# A nanobody at the surface of tyrosine-tRNA ligase

The starting design is a nanobody that sets all three of its binding loops against tyrosine-tRNA ligase, the enzyme that loads tyrosine onto its tRNA. Every structure and binding outcome here is a computer prediction, not a measurement.

Target sequence: MADQLSPDEKLNLITRNLQEVLGEEKVKQVLQERELKVYWGTATTGKPHVAYFVPMSKIADFLKAGCEVTILFADLHAYLDNMKAPWELLELRVKYYEQVIKAMLESIGVPLDKLKFVKGTDYQLSREYTLDVYRLSSMVTEHDAKKAGAEVVKQVEHPLLSGLLYPGLQALDEEYLKVDAQFGGVDQRKIFTLAEKYLPSLGYAKRAHLMNPMVPGLTGAKMSSSEEVLDIRVGKIVSVEKVGRQDHQWSASSDDVC

Starting design: QVQLVESGGGSVQAGGSLRLSCAASGNVSDLYNVGWFRQAPGKEREGVAALRLIRKRPYYADSVKGRFTVSLDNAKNTVYLQMNSLKPEDTALYYCAASEKFLQLPLDDIGEYDYWGQGTQVTVSA

This is the structural model for those sequences.
Amino acid sequence: MADQLSPDEKLNLITRNLQEVLGEEKVKQVLQERELKVYWGTATTGKPHVAYFVPMSKIADFLKAGCEVTILFADLHAYLDNMKAPWELLELRVKYYEQVIKAMLESIGVPLDKLKFVKGTDYQLSREYTLDVYRLSSMVTEHDAKKAGAEVVKQVEHPLLSGLLYPGLQALDEEYLKVDAQFGGVDQRKIFTLAEKYLPSLGYAKRAHLMNPMVPGLTGAKMSSSEEVLDIRVGKIVSVEKVGRQDHQWSASSDDVC
Amino acid sequence: QVQLVESGGGSVQAGGSLRLSCAASGNVSDLYNVGWFRQAPGKEREGVAALRLIRKRPYYADSVKGRFTVSLDNAKNTVYLQMNSLKPEDTALYYCAASEKFLQLPLDDIGEYDYWGQGTQVTVSA
């Protein structure tokens, strides 16, 4: 399928139904020479719910277009936003999320041969990444860090320093995952512009950013009047409560339904 | 897929120098690590030098530190191993390898390397 698409047809499939694209010219340039590399991150909090089909629909579009797609399980980001979670719990959630995401994409009917999964801690605890966090922290102003995190990091009466680190980590992941573009919800826009501003200061290339609209009427907390809605994939009844109190923690994932 | 082709092997007297080359082709943008490994007759393959491509951080086995240098030419997609002050103990078949995984221990995680060259012989005579 993808081998039969022209670069323009791939671009249309990649960008359809997005609310905003930053760096579309870079996407066009890449597609003239090779397949686009895209990542989408999700925090390992709570259970996925029906709203996850929204970002999965775009991930399916990327796969149909022949993109190399990386799913980042943002376990370190979840730790920073949640203030704590036992690492053992985060590991179990990663395994669970991987199986659910695979099942959703299989139900949509796309090939998964260009899909890969990475945990943030696979590279984020390395010497190289750690030094880049410090380099970036010496450049990013407190104002820019707060602004970038305003819609995605839990807002509490006494904000923690770890919340200021989160936007920088998400920016660095674009380099360490070796992608051309990051996909996420439009609530990620300020993190994306922070990345565009500061990655070049580290000698890293600026990336493109692909932004999905937020889904009206669906909250990470609950499906509206759909508490008793059956799971349409398997006919099961799915409780809406399982998403609510964890979705502020999504940061790059479920609350935003990237 | 990535293809790796080594070159530059040969025979040299102890104290001499050789430069090995590893030309990479294919989807090289997916690589995180490139390493040099060697296998002497009757011995297990061992890590010699490796390069973490992000920030180009080098790693060296203790037996070669100060004598060998690993480097990268991005324009040619070629990794070099400059071997100086060669010893008879350096005699081995030298392999280039590359990984699409971010390796924790680039010299020790030999089983995590995805792509291997055919090897080039280095012989150091006394």

Numbering runs sequentially along each chain, without an antibody scheme. In CDR1, the binder's S29 and D30 meet target K37, while its Y32 lies against target Y176 and K178. In CDR2, R52, R57 and Y59 gather around target E128, and R55 reaches target D132. CDR3 rests F102 on target Y123, S126 and Y176, with Q104 nearby.

Each variant adds substitutions to the incumbent, the best binder so far.

## The CDR2 arginine beside target D132

Problem: Does R55G disrupt the binder's association with the target?

Solution: Yes, predicted association is severely disrupted. Arginine forms a salt bridge with target D132 and hydrogen bonds with target Y204 and the L202 backbone. With glycine, the binder cannot be placed reliably, suggesting that these contacts outweigh any repulsion from target R135. The starting design stays.

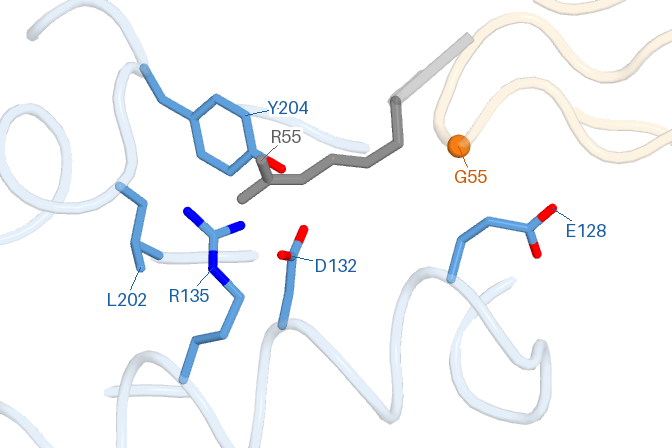
R55G near target E128, D132, R135, L202 and Y204, with the old side chain gray, the new one orange and target residues blue. Dashes in these pictures mark polar contacts in a single prediction; only those that persist from model to model count as bonds in the text.

## CDR1 and CDR3

Problem: Does binding get worse or better with D30N+Q104Y?

Solution: Better, the prediction says. N30 trades a salt bridge with target K37 for hydrogen bonds to both K37 and E68, removing a negative charge beside that glutamate. Glutamine at 104 hydrogen-bonds to the target's D122 backbone; tyrosine instead bonds to the backbone of T121, Y123 and L125 and lies along that stretch. Either substitution could explain the gain, and both enter the incumbent.

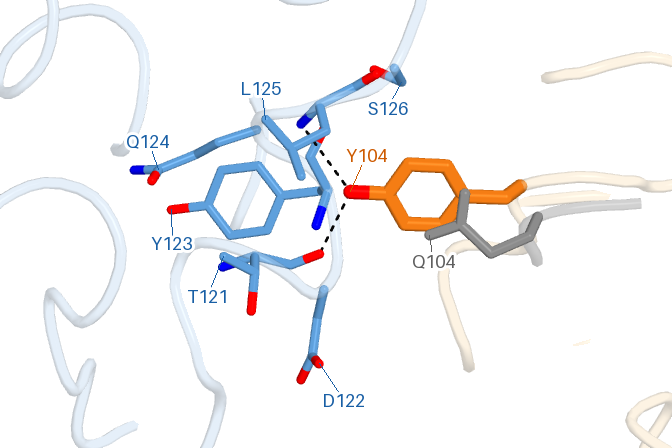
Q104Y beside target T121 through S126.

Problem: Is binding preserved in the L31F+L105G+D108E variant?

Solution: Preserved and improved, as modelled. Where L31 only grazes target K178, F31 hydrogen-bonds to it through its backbone, and the binder's Y32 regains packing against target Y176. Positions 105 and 108 have no lasting target contact before or after. CDR1 may be better seated, but no substitution can be singled out. All three carry forward.

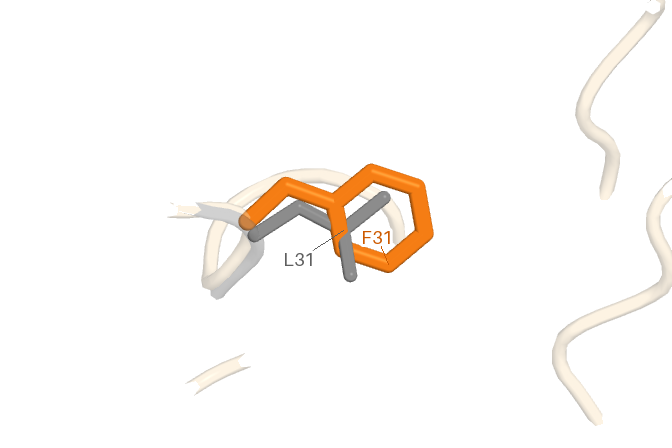
L31F, with no target residue close enough to be drawn.

Problem: Does N30S+K56G+Y104D reduce the binder's affinity?

Solution: Yes, it sharply reduces predicted affinity. Serine loses the hydrogen bonds of N30, and aspartate keeps none of the contacts of Y104. Position 56 has no stable contact either way. A short acid probably makes a poor substitute for a ring beside target D122, though the losses cannot be separated. The incumbent stands.

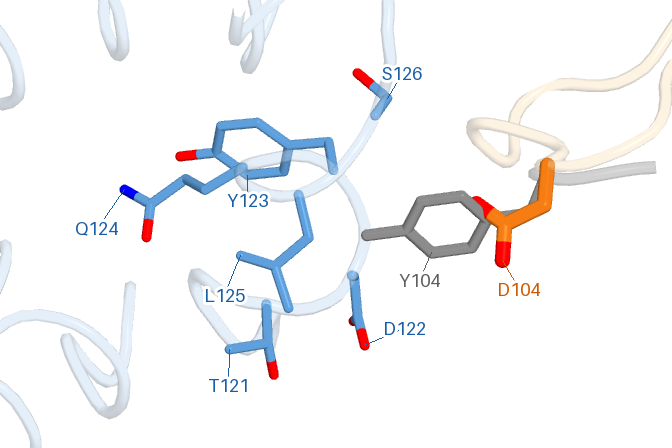
Y104D beside target T121 through S126.

## Aromatic side chains in CDR2 and CDR3

Problem: What's the likely effect of Y59G+F102G?

Solution: A large loss in predicted binding. The glycines remove a hydrogen bond from Y59 to target E128 and the packing of F102 against target Y123, S126 and Y176, and no dependable binding arrangement emerges. Lost surface and floppier loops are both plausible causes. Neither substitution is kept.

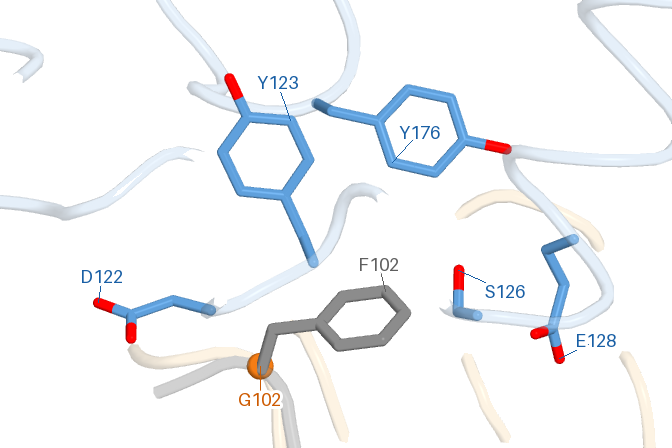
F102G laid onto the incumbent's pose, near target Y123, S126 and Y176.

Problem: Would N30D+Y104D bind more weakly than the incumbent, or more strongly?

Solution: Much more weakly, by prediction. D30 restores the salt bridge to target K37, but the binder's S29 loses its hydrogen bonds to that lysine and bonds to target K178 instead. D104 again gives up the tyrosine's contacts. The salt bridge apparently cannot cover these losses, and the variant is dropped.

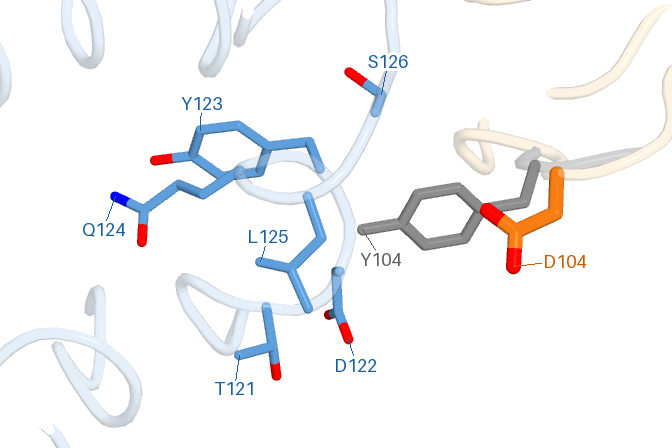
Y104D alongside target residues T121 to S126.

Problem: Does Y59F disrupt association with the target?

Solution: No, predicted association is promoted. Removing the hydroxyl ends a hydrogen bond to target E128, leaving the ring just brushing it, while the binder's R55 gains packing there. Perhaps this glutamate, already paired with the binder's R52 and R57, has little use for another polar partner. F59 joins the incumbent.

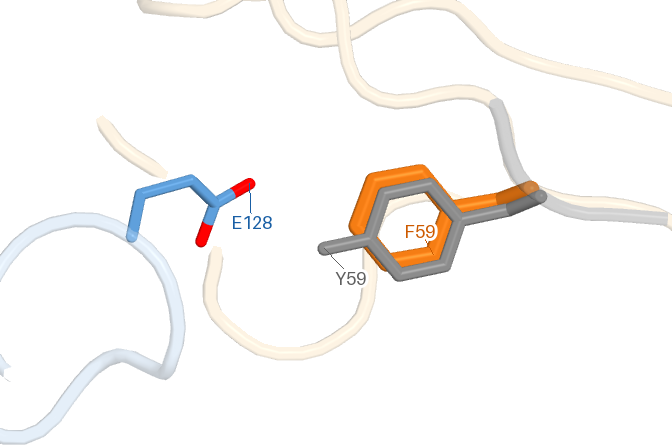
Y59F next to target E128.

## Around target K37, E128 and Y176

Problem: Does binding get worse or better with S29G+R57S?

Solution: Worse, according to the prediction. G29 loses the hydrogen bonds to target K37. S57 still touches target E128, but a hydrogen bond replaces the salt bridge, and the binder shifts position. Removing a positive charge near target R127 seems insufficient compensation, so the incumbent stays.

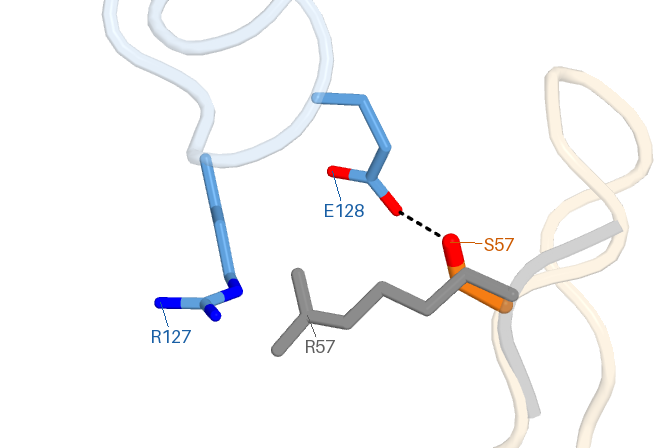
R57S near target R127 and E128.

Problem: Is binding preserved in the Y32H+Y104D variant?

Solution: No, modelled binding is reduced. Histidine keeps the hydrogen bond to the target's Y176 backbone and the packing against K178, but no longer packs against Y176. D104 merely skims target D122. The drop is milder than in the earlier Y104D variants, for reasons the contacts leave unclear. Neither substitution carries forward.

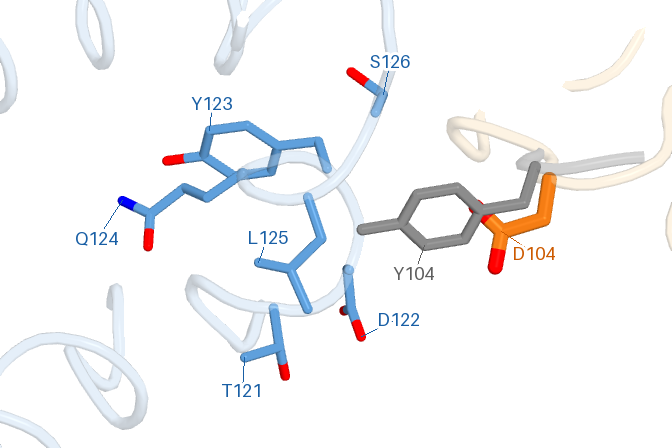
Y104D with the target's T121 to S126 stretch.

Problem: Does N30S+I54V+Y104D reduce affinity for the target?

Solution: Yes, computed affinity falls steeply. Valine rests against target Y176 as isoleucine does, so suspicion falls on the other substitutions: S30 loses the hydrogen bonds to target K37 and E68, and D104 finds no lasting partner. The incumbent is unchanged.

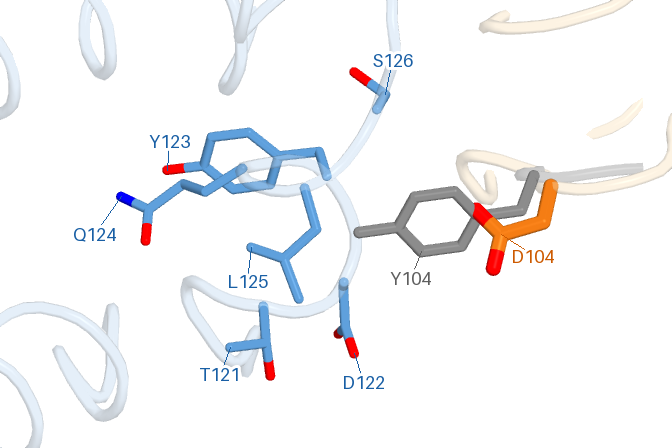
Y104D near target T121 through S126.

Problem: What's the likely effect of S29W+Y104A?

Solution: A large loss in binding is expected. Tryptophan exchanges serine's hydrogen bonds to target K37 for packing against target R34, and alanine retains none of the tyrosine's contacts. The binder's Y32 and R55 also lose some packing. Since alanine is neutral, the trouble at 104 may go beyond charge, although W29 could share the blame. The variant is set aside.

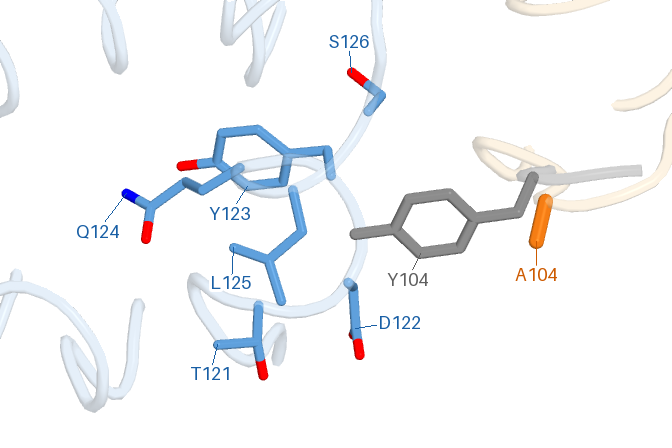
Y104A beside target T121 through S126.

Problem: Would Y32N bind more weakly than the incumbent, or more strongly?

Solution: Far more weakly, as predicted. Tyrosine hydrogen-bonds to the target's Y176 backbone while lying against Y176 and K178. With asparagine, the binder has no convincing placement. The amide can form hydrogen bonds, but probably lacks the reach and flat surface needed here. Y32 stays.

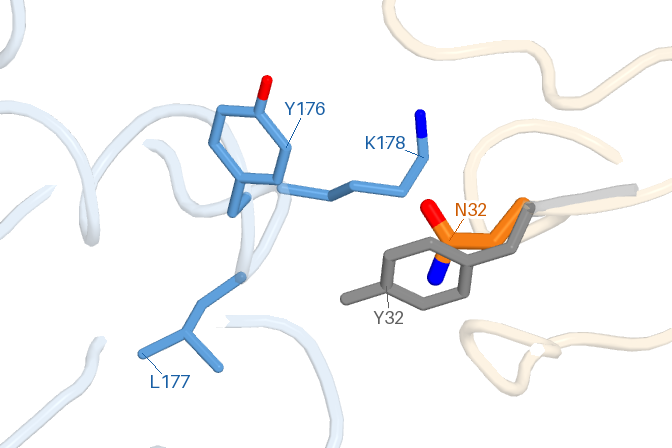
Y32N laid onto the incumbent's pose, near target Y176, L177 and K178.

## Rings and charges across the loops

Problem: Does R57G+F102Y+Y104V disrupt association?

Solution: Yes, modelled association is badly disrupted. The substitutions remove a salt bridge to target E128, add a hydroxyl to the ring resting on target Y123 and Y176, and shrink the side chain at 104. The resulting pose is too uncertain to show which matters most, and none is kept.

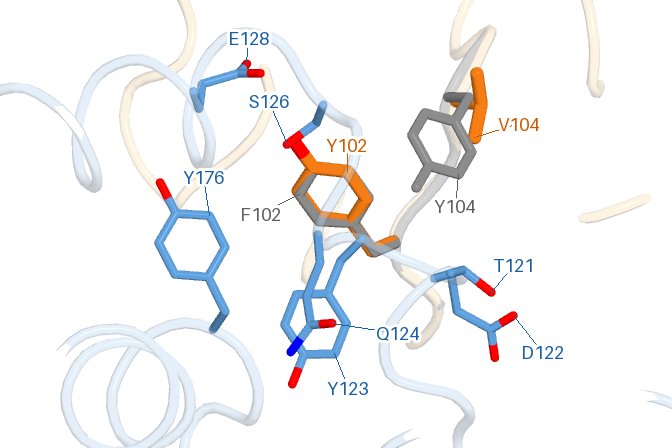
Y104V and F102Y laid onto the incumbent's pose, near target T121, D122, Y123, S126 and Y176.

Problem: Does binding get worse or better with Y32W?

Solution: Worse, by prediction. Tryptophan still lies against target Y176 and K178 but loses the backbone hydrogen bond, and the binder's F102 loses its own packing with target Y176. The setback is smaller than with asparagine, suggesting that a ring does part of the job and tyrosine's size and hydroxyl do the rest. Y32 is retained.

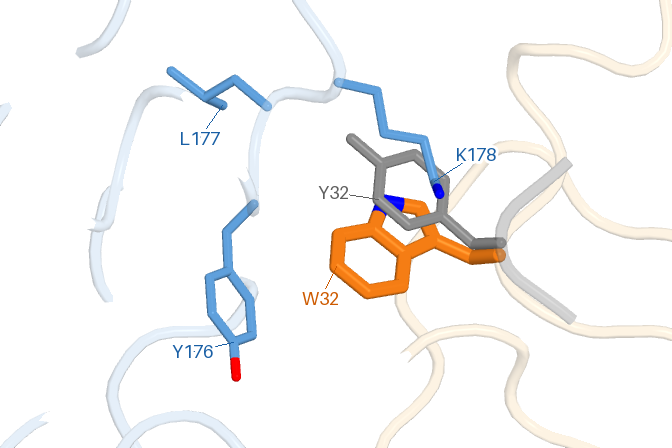
Y32W near target Y176, L177 and K178.

Problem: Is binding preserved in the R55Y+Y104L variant?

Solution: No, predicted binding is greatly reduced. Y55 packs along the target's helix and hydrogen-bonds to its D132 and R135, but gives up the salt bridge and the links to target L202 and Y204. L104 touches only target S126. The new contacts appear not to repay the old ones, and the incumbent holds.

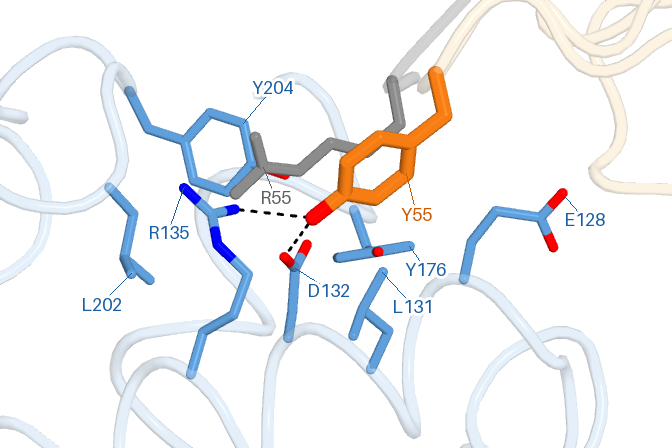
R55Y near target E128, L131, D132, R135, L202 and Y204.

Problem: Does R52K+F59L+Y104F reduce the binder's affinity?

Solution: Yes, it greatly reduces expected affinity. Lysine keeps the salt bridge to target E128, but L59 loses its light touch there, and the binder's R55 and R57 stop packing against that glutamate. F104 keeps most of the tyrosine's packing and none of its hydrogen bonds. The missing hydroxyl is a plausible cause, though it is not isolated. The variant is dropped.

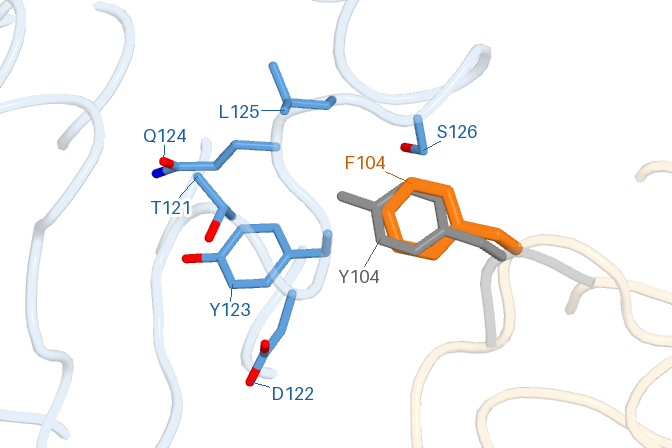
Y104F beside target T121 through S126.

## The whole interface

The best design carries D30N+L31F+Y59F+Q104Y+L105G+D108E. It is predicted to bind far better than the starting design, with moderate confidence in the modelled interface.

Final design: QVQLVESGGGSVQAGGSLRLSCAASGNVSNFYNVGWFRQAPGKEREGVAALRLIRKRPFYADSVKGRFTVSLDNAKNTVYLQMNSLKPEDTALYYCAASEKFLYGPLEDIGEYDYWGQGTQVTVSA

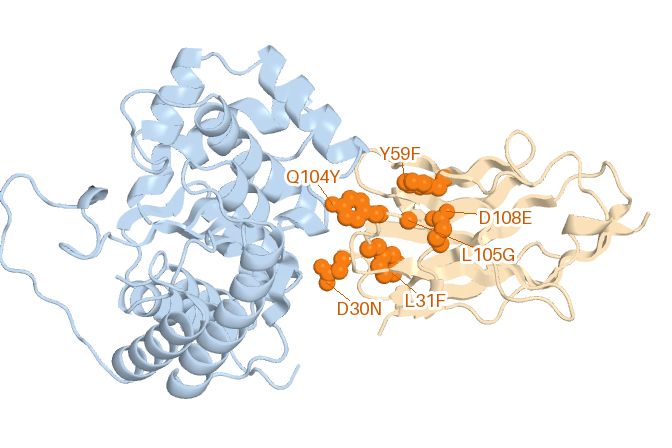
The final complex, with the target pale blue, the binder pale orange and side chains that differ from the start as orange spheres.

The predictions favor tyrosine at binder position 32, combining packing with a hydrogen bond to the target's Y176 backbone, and arginine at 55, reaching target D132, L202 and Y204. At 59, beside target E128, they prefer phenylalanine to tyrosine. Single substitutions support each of these choices.

The remaining evidence comes from combined substitutions and is less direct. The predictions favor tyrosine at 104, where it both packs and bonds to the target's backbone; every variant that replaces it fares worse. They also favor phenylalanine at 102, arginines at 52 and 57 around target E128, and the neutral, polar S29 and N30 facing target K37.

What they discourage is stripping contact residues down to glycine, putting small, aliphatic or acidic side chains at 104, and treating aromatic rings as interchangeable. On this surface, a ring's hydroxyl seems most valuable where it can reach the target's backbone.